# Side-chain substitutions in a nanobody against an Apilactobacillus N-acetyltransferase

The target was an N-acetyltransferase from Apilactobacillus.

Target sequence: MQFSYDQENIYLIDNDYAIAKANFTVKNNILSINHIIVEKQYRGKGIARQLMLEVIKYSEKNNLLICPICEYAKMFFKHNSKYDHLLNN

Starting nanobody, numbered sequentially along the chain: QVQLVESGGGMVQPGGSLRLSCAASGFYIHLFWMSWVRRAPGKGPEWVSTISDVEGTTYYADSVKGRFTISRDNAKNTLYLQMNSLKPEDTALYYCARNSEPSTALEAMTYWGQGTQVTVSS

Predicted structure:
């Protein structure tokens, strides 16, 4: 599995097929996480967590703060306080 | 680069059928809300149909319900519109669009193809 990127999305690719994405917008050095989408058959396998970790890596590389908009992202940061330094509060 | 290329338009008699295709590249259609929009001569854009991302829930304008079917082939990265029982009022330039958000509103449709012409006349 590998990650792929465009200006609004990080995709997770398995065998040339995108199985999941994290959708975001970047404005004023803030990355807002809007949606996490995972194919039905890939749910419950830690895919959304892998995407969140990649969003964090991308944000750190680009010196961005994070605004978790979608419910999964909000819960992720609630349960992973070690990343609180990235939150836009 | 996001590209959307429509095809399958043409001339057809009232009551006929056509199948439109939209070949997508630069993204994965099954992970986005995708729409068909049409523009009749002298009119502004009119929403026709939308398919949601993973769940594939379909939505239709009242004017096309029961006659048009939106579908996709995720392996081919292609969106379809099956148009049956065509009427002269369906004459328009048909566009494939990618939505920026989970919505059927025209304002949500940010990437558009060039369109394919459908003409329904005797």
């Amino acid at each position: 599995m590998q990650f792929s990127y465009d200006q609004e999305n990080i995709y997770l690719i398995d065998n040339d097929y995108a199985i999941a994405k994290a959708n975001f917008t970047v404005k004023n050095n803030i990355l807002s996480i809007n949606h996490i989408i995972v194919e039905k058959q890939y749910r419950g396998k830690g895919i959304a967590r892998q995407l969140m970790l990649e969003v964090i890596k991308y944000s750190e590389k680009n010196n961005l703060l994070i605004c978790p908009i979608c419910e999964y992202a909000k819960m992720f940061f609630k349960h992973n306080s070690k990343y609180d330094h990235l939150l836009n509060n | 680069q996001v590209q959307l290329v429509e095809s399958g338009g043409g001339m057809v008699q009232p009551g006929g059928s056509l199948r439109l295709s939209c070949a997508a590249s630069g993204f994965y259609i099954h992970l986005f809300w995708m729409s068909w929009v049409r523009r009749a001569p002298g009119k502004g854009p009119e929403w026709v149909s939308t398919i949601s991302d993973v769940e594939g829930t379909t939505y239709y304008a009242d004017s096309v319900k029961g006659r048009f079917t939106i579908s996709r082939d995720n392996a081919k990265n292609t969106l379809y519109l099956q148009m049956n029982s065509l009427k002269p009022e369906d004459t328009a330039l048909y566009y494939c669009a990618r939505n920026s958000e989970p919505s059927t509103a025209l304002e949500a449709m940010t990437y558009w193809g060039q369109g394919t012409q459908v003409t329904v006349s005797s």

Every structure and binding outcome described here came from computation rather than experiment.

## Step 1: H30W

The substitution H30W, in the binder's CDR1, was predicted to be very harmful. His30 had rested against target Tyr17, Ala18 and Glu39, forming hydrogen bonds to Tyr17 and the Ala18 backbone. With tryptophan, the nanobody could not be placed reliably on the target. The larger ring probably did not fit where histidine had made those bonds. The starting design remained the baseline.

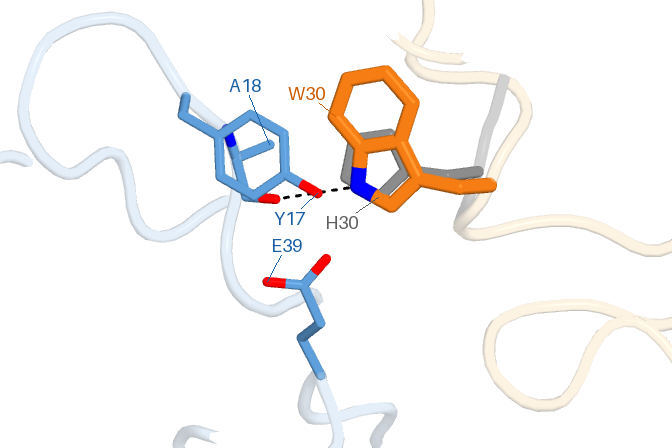
H30W is shown with the old side chain in gray, the new one in orange, and target Tyr17, Ala18 and Glu39 in blue. These views use one predicted model apiece and draw its polar contacts as dashes; the discussion ignores those that don't recur across predictions.

## Step 2: V54K

Predicted affinity was much lower with V54K, in CDR2. Binder Val54 had lain against target Ile37 and Glu39, whereas the lysine variant had no dependable binding geometry. Although lysine can pair with glutamate, the result suggested that a compact nonpolar group beside Ile37 was worth more. Valine stayed.

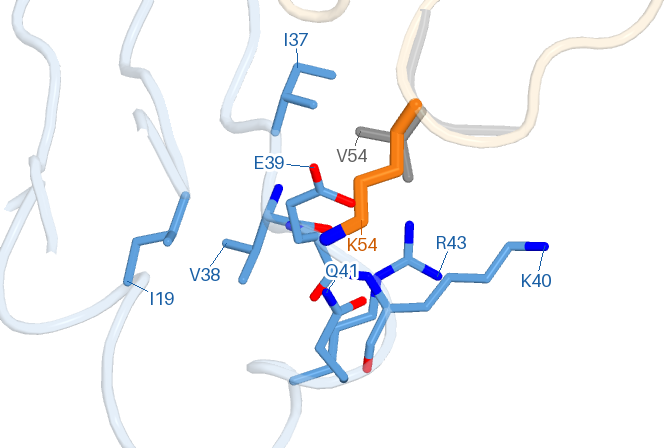
V54K is overlaid on the earlier design's pose, near target Ile37, Glu39, Lys40 and Arg43.

## Step 3: P102W

In CDR3, P102W gave what was expected to be a far weaker binder. Pro102 had touched target His35, and replacing it left the arrangement of the complex uncertain. A rigid, bulky indole may have been hard to accommodate there. The baseline was unchanged.

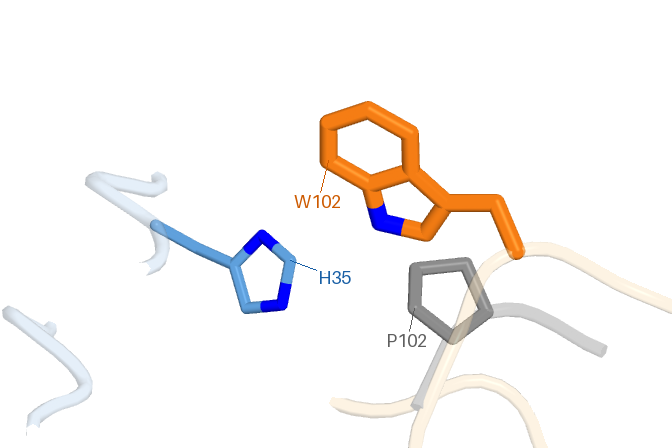
P102W is shown beside target His35.

## Step 4: L31M

The CDR1 substitution L31M was predicted to be helpful. Leu31 had contacted target Tyr11, Ala18, Ala20 and Lys21, with a hydrogen bond from its backbone to Lys21. Methionine preserved all of this and also reached target Ile19. Its flexible, unbranched chain plausibly followed the surface of these strands more closely.

The gain came despite the loss of a contact between binder Phe32 and target Lys21, and of a salt bridge between binder Arg98 and target Glu8. L31M entered the baseline.

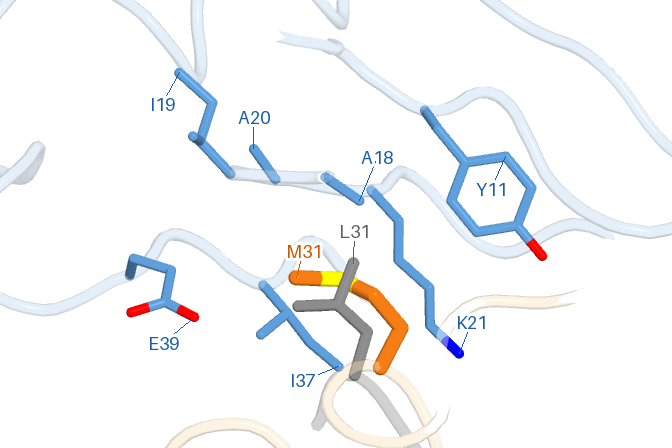
L31M is shown among target Tyr11, Ala18, Ile19, Ala20 and Lys21.

## Step 5: Y28W

With Y28W, also in CDR1, predicted affinity was much higher. Tyr28 had covered target Tyr11, Ile13 and Ala18. Tryptophan kept those contacts, extended to target Tyr17 and formed a hydrogen bond to the backbone of target Asp16. Indole combines a broad nonpolar face with an NH donor, which appeared to suit a hydrophobic patch bordered by accessible backbone. The baseline now carried Y28W and L31M.

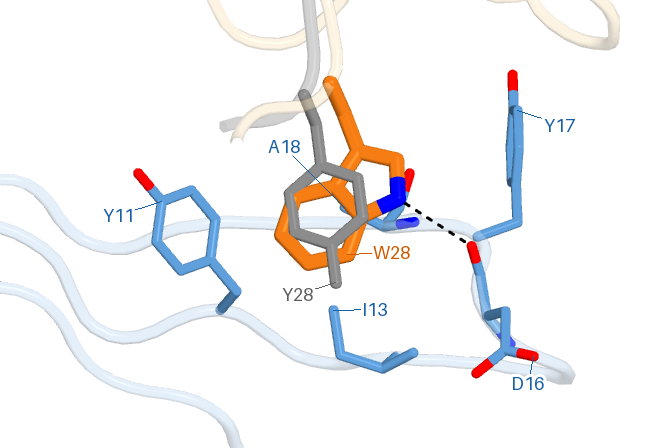
Y28W is shown with target Tyr11, Ile13, Asp16, Tyr17 and Ala18.

## Step 6: M31Y

The M31Y variant was expected to be a much weaker binder. In the current baseline, Met31 lay against target Tyr11, Ala18, Ala20, Lys21 and Ile37 and retained its backbone hydrogen bond to Lys21. Tyrosine yielded no trustworthy model of the complex. A site that accepted leucine and methionine was probably too confined for a stiff ring with a polar tip. Met31 was kept.

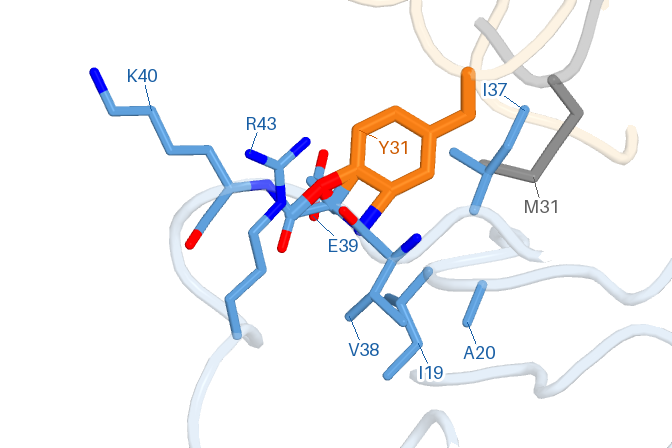
M31Y is shown with target residues including Ile19, Ala20, Ile37 and Glu39.

## Step 7: H30R

H30R lowered predicted affinity sharply. Arginine still touched target Tyr17 and bonded to the Ala18 backbone, and it added a salt bridge to target Glu39. However, histidine's hydrogen bond to Tyr17 disappeared, as did a contact between that tyrosine and binder framework residue Asn74. Binder Met31 gained a contact with target Ile19. The new charge pair apparently could not make up for a poorer fit around Tyr17, and His30 stayed.

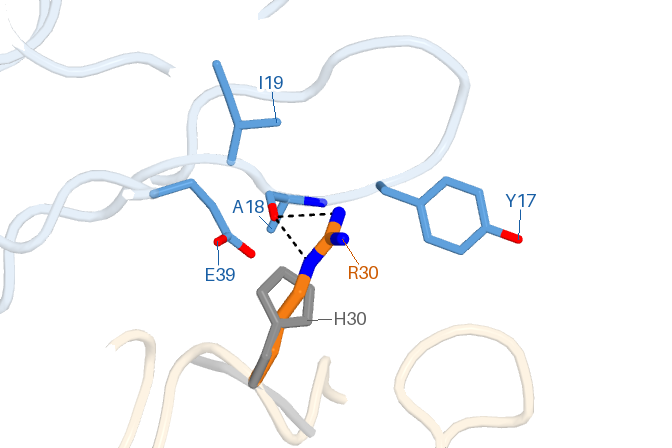
H30R is shown with target Tyr17, Ala18, Ile19 and Glu39.

## Step 8: M31D

M31D was predicted to be strongly harmful. Where methionine had stretched across the target's strands from Tyr11 to Ile37, aspartate left the nanobody without a well-defined placement. Even with target Lys21 nearby, a short, charged side chain probably paid too much to shed its water on this largely nonpolar surface. The substitution was dropped.

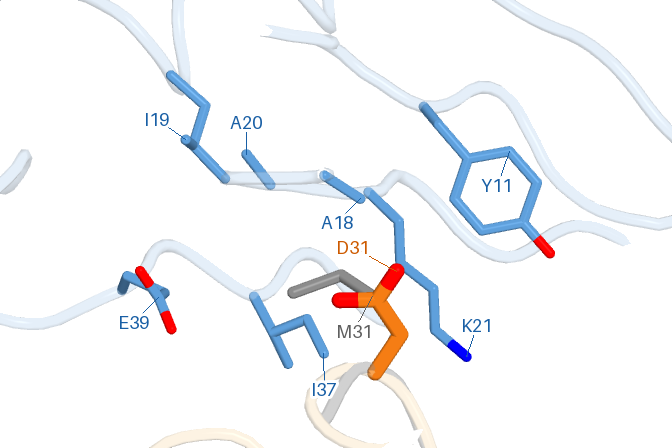
M31D is overlaid on the earlier design's pose, among target Tyr11, Ala18, Ala20, Lys21 and Ile37.

## Step 9: W28F

A weaker binder was expected from W28F. Phenylalanine contacted target Ile13, Asp16, Tyr17 and Ala18, but it lacked tryptophan's contact with target Tyr11 and its hydrogen bond to the Asp16 backbone. A smaller ring with no donor seemed to do only part of the job, so the baseline retained Trp28.

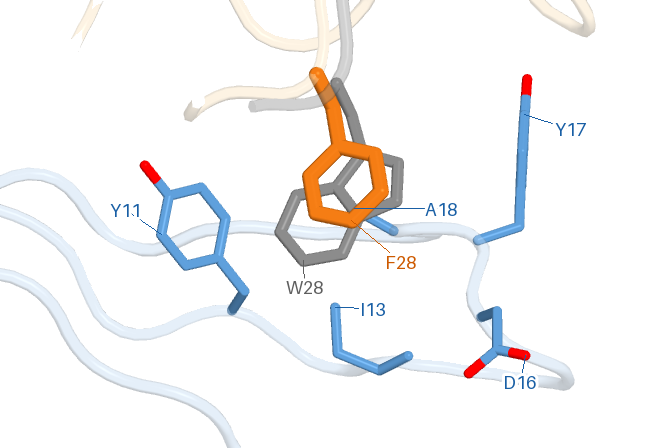
W28F is shown against target Tyr11, Ile13, Asp16, Tyr17 and Ala18.

## Step 10: H30K

Predicted affinity fell far below the baseline with H30K. Lysine kept the hydrogen bond to the target's Ala18 backbone and made a salt bridge with Glu39, but gave up histidine's interactions with Tyr17. Binder Met31 exchanged target Tyr11 for Ile19, while binder Val54 and Asn74 parted from target Val38 and Tyr17, respectively. As with arginine, pairing with Glu39 seemed a poor trade for histidine's fit, and the change was discarded.

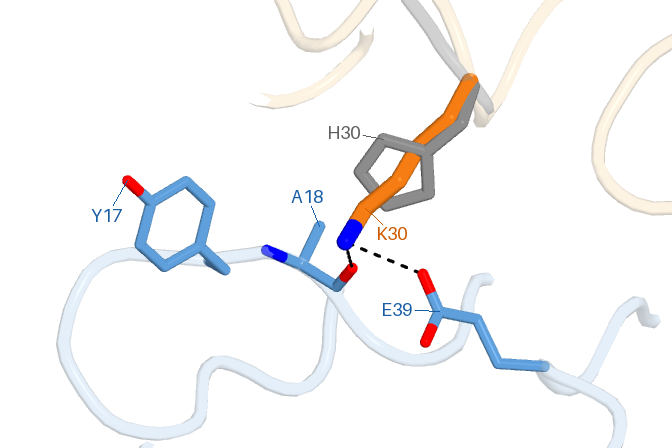
H30K is shown beside target Tyr17, Ala18 and Glu39.

## Step 11: D53V

The CDR2 substitution D53V was predicted to be harmful. Valine touched target Ile37, as aspartate had, and binder Asn74 gained a hydrogen bond to target Tyr17. Yet binder Met31 and Val54 both lost Ile37, and Val54 also lost target Val38. Making one contact more hydrophobic may thus have displaced its neighbors. Asp53 remained.

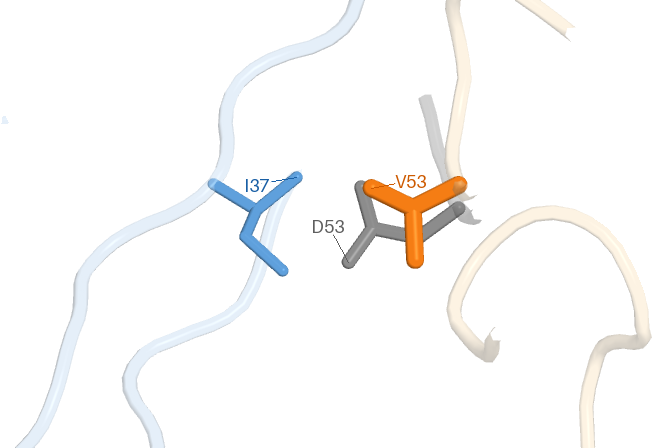
D53V is shown next to target Ile37.

## Step 12: H30D

With H30D, the nanobody was expected to bind far more weakly. Histidine's hydrogen bonds to target Tyr17 and the Ala18 backbone gave way to a complex too uncertain to interpret. Aspartate normally cannot donate a side-chain hydrogen bond, and its charge may also have been repelled by target Glu39. The baseline kept His30.

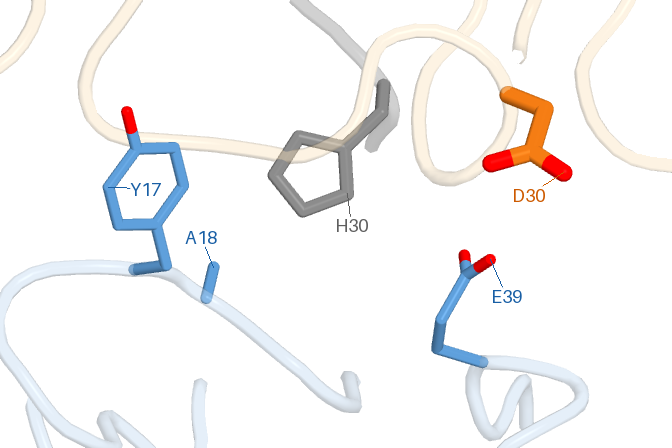
H30D is shown with target Tyr17, Ala18 and Glu39.

## Step 13: P102R

P102R raised predicted affinity. Arginine lay against target His35 just as proline had, so the contacts did not explain the gain. One possibility was that a long, flexible chain could settle beside the histidine in a way that neither proline nor tryptophan could. P102R joined Y28W and L31M in the baseline.

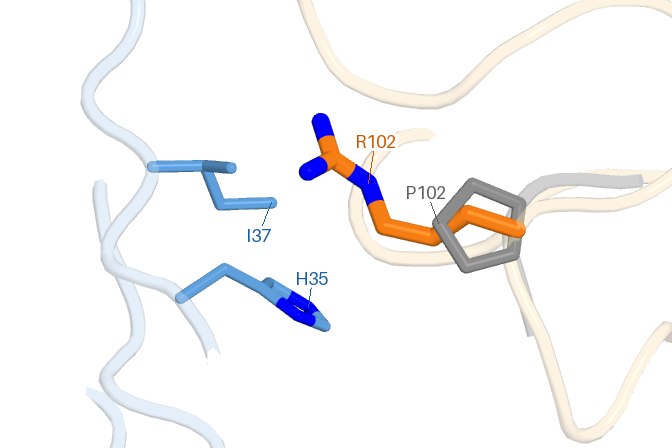
P102R is shown near target His35 and Ile37.

## Step 14: F32N

F32N, in CDR1, was predicted to be harmless, leaving the design about level with the baseline. Phe32 had only grazed target Asn9, Tyr11 and Lys21, whereas asparagine formed hydrogen bonds to Tyr11 and Lys21. Binder Trp28, His30 and Met31 gained contacts with target Ser4, Ala18 and Ile19, respectively. Meanwhile, binder His30 and Val54 lost target Glu39, and Val54 lost target Val38. Gains and losses apparently cancelled, and Phe32 was retained.

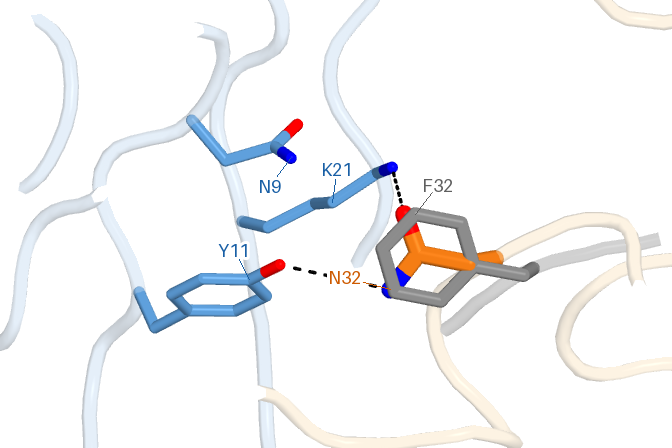
F32N is shown with target Asn9, Tyr11 and Lys21.

## Step 15: F32R

Predicted affinity was lower with F32R. In place of phenylalanine's glancing contacts, arginine brought a positive charge close to target Lys21. Since neutral asparagine had been tolerated, repulsion was a likely cause. Binder Met31 gained a contact with target Ile19, but the substitution was not carried forward.

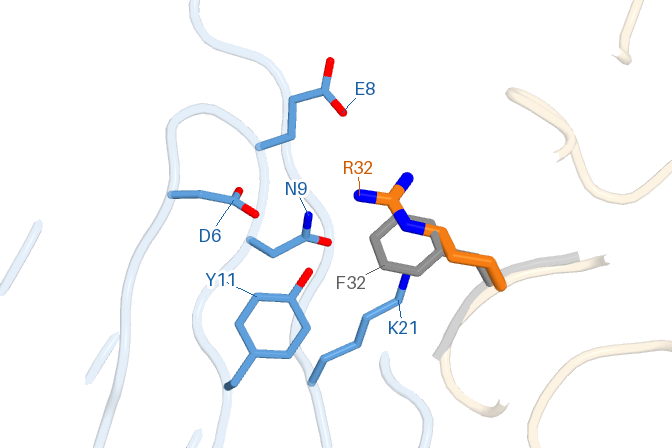
F32R is shown among target Asp6, Glu8, Asn9, Tyr11 and Lys21.

## Step 16: D53Y

The D53Y variant was expected to be a weaker binder. Tyrosine preserved aspartate's contact with target Ile37 and both touched and hydrogen-bonded to target His35, while binder Met31 reached target Ile19. These added contacts did not account for the decline, a reminder that more interactions need not mean a better design. Asp53 stayed in the baseline.

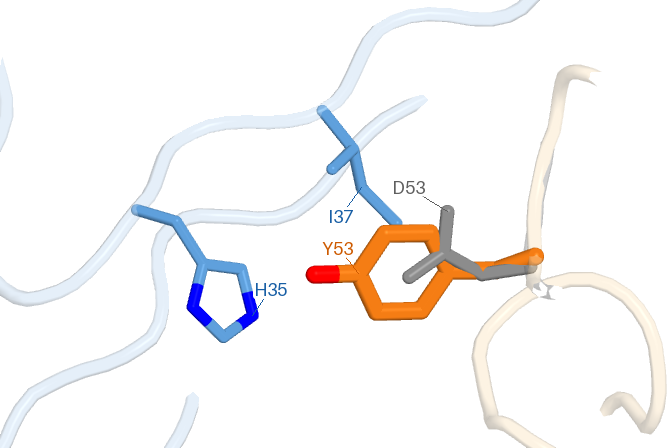
D53Y is shown beside target His35 and Ile37.

## Step 17: W28I

W28I was predicted to be very harmful. Isoleucine touched target Tyr11 and Ala18 and made a backbone hydrogen bond with Tyr11, but lost tryptophan's interactions with Ile13, Asp16 and Tyr17.

The effects spread along CDR1. Binder His30 lost its hydrogen bond to target Tyr17 and its contact with Glu39, and binder Met31 lost target Ile37. A contact between His30 and target Ala18 returned, as did the salt bridge from binder Arg98 to target Glu8, but these did not compensate. A broad ring at position 28 probably helped to seat the whole loop, and Trp28 was kept.

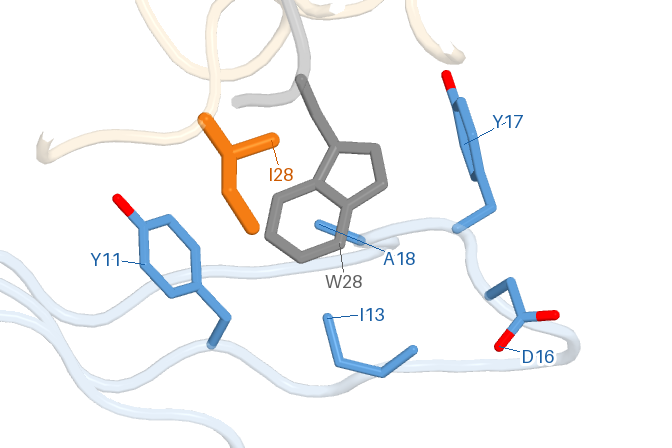
W28I is shown with target Tyr11, Ile13, Asp16, Tyr17 and Ala18.

## Step 18: R102G

R102G reduced predicted affinity. Arginine had leaned on target His35, whereas glycine made no consistent contact with the target. The missing side chain was the simplest explanation, although glycine may also have loosened CDR3. Arg102 remained.

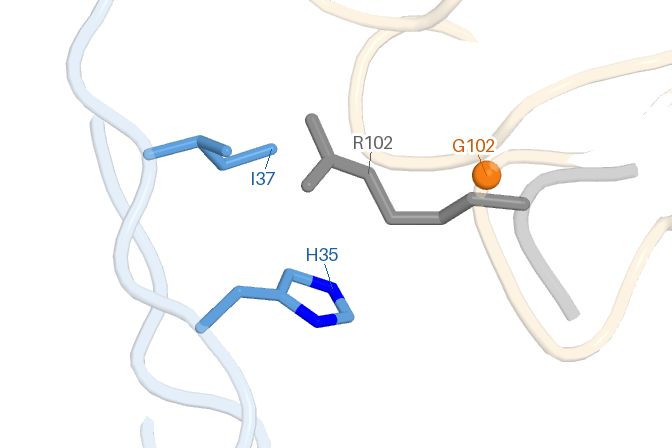
R102G is shown near target His35 and Ile37.

## Step 19: H30P

A much weaker binder was expected from H30P. Histidine had engaged target Tyr17, Glu39 and the Ala18 backbone, but no credible bound arrangement emerged with proline. Proline cannot donate hydrogen bonds and restricts the backbone, so it may have both removed an anchor and distorted CDR1. The baseline stood.

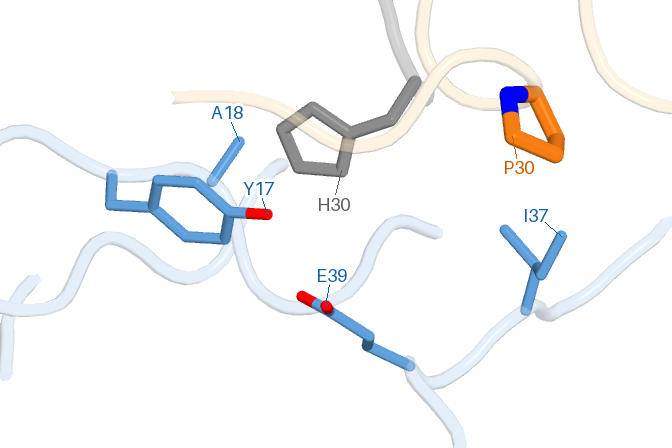
H30P is shown with target Tyr17, Ala18, Ile37 and Glu39.

## The final design

The best design carried Y28W, L31M and P102R. Its predicted affinity was much higher than that of the starting nanobody, and its interface was modelled with confidence.

Final sequence: QVQLVESGGGMVQPGGSLRLSCAASGFWIHMFWMSWVRRAPGKGPEWVSTISDVEGTTYYADSVKGRFTISRDNAKNTLYLQMNSLKPEDTALYYCARNSERSTALEAMTYWGQGTQVTVSS

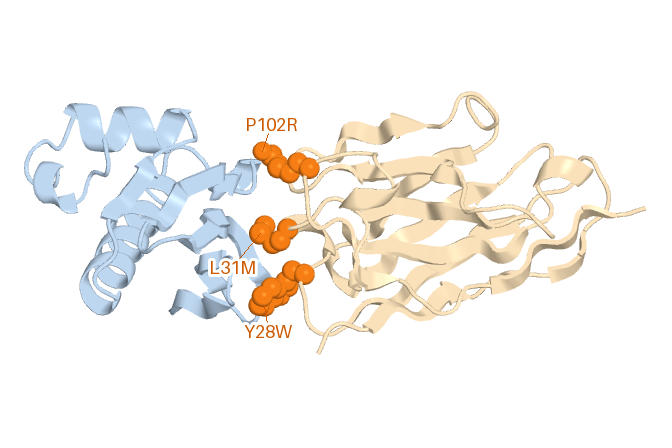
The final complex is shown with the target in pale blue, the binder in pale orange, and the side chains that differ from the start as orange spheres.

## What the predictions favored

CDR1 appeared to carry much of the interface. At binder position 28, the predictions favored tryptophan, which spanned target Tyr11, Ile13, Tyr17 and Ala18 and bonded to the Asp16 backbone. At position 30 they favored histidine, with its hydrogen bonds to target Tyr17 and the Ala18 backbone, far above every replacement tried. Position 31 did best with flexible, nonpolar methionine lying across the target's strands.

In CDR2, the preferred residues were Asp53 beside target Ile37 and compact Val54 against target Ile37, Val38 and Glu39. In CDR3, arginine was the best residue tried at position 102, next to target His35. Binder Glu55 formed a salt bridge with target Arg43, and binder Asn74 touched target Tyr17, but neither was varied, so their importance was untested.

The predictions argued against smaller side chains at binder position 28, tyrosine or aspartate at 31, valine or tyrosine at 53, lysine at 54, and tryptophan or glycine at 102. Position 32 tolerated a neutral polar residue but fared worse with a positive charge near target Lys21. Above all, they favored preserving the fit of CDR1 around target Tyr17 and Ala18 over adding a salt bridge at its expense.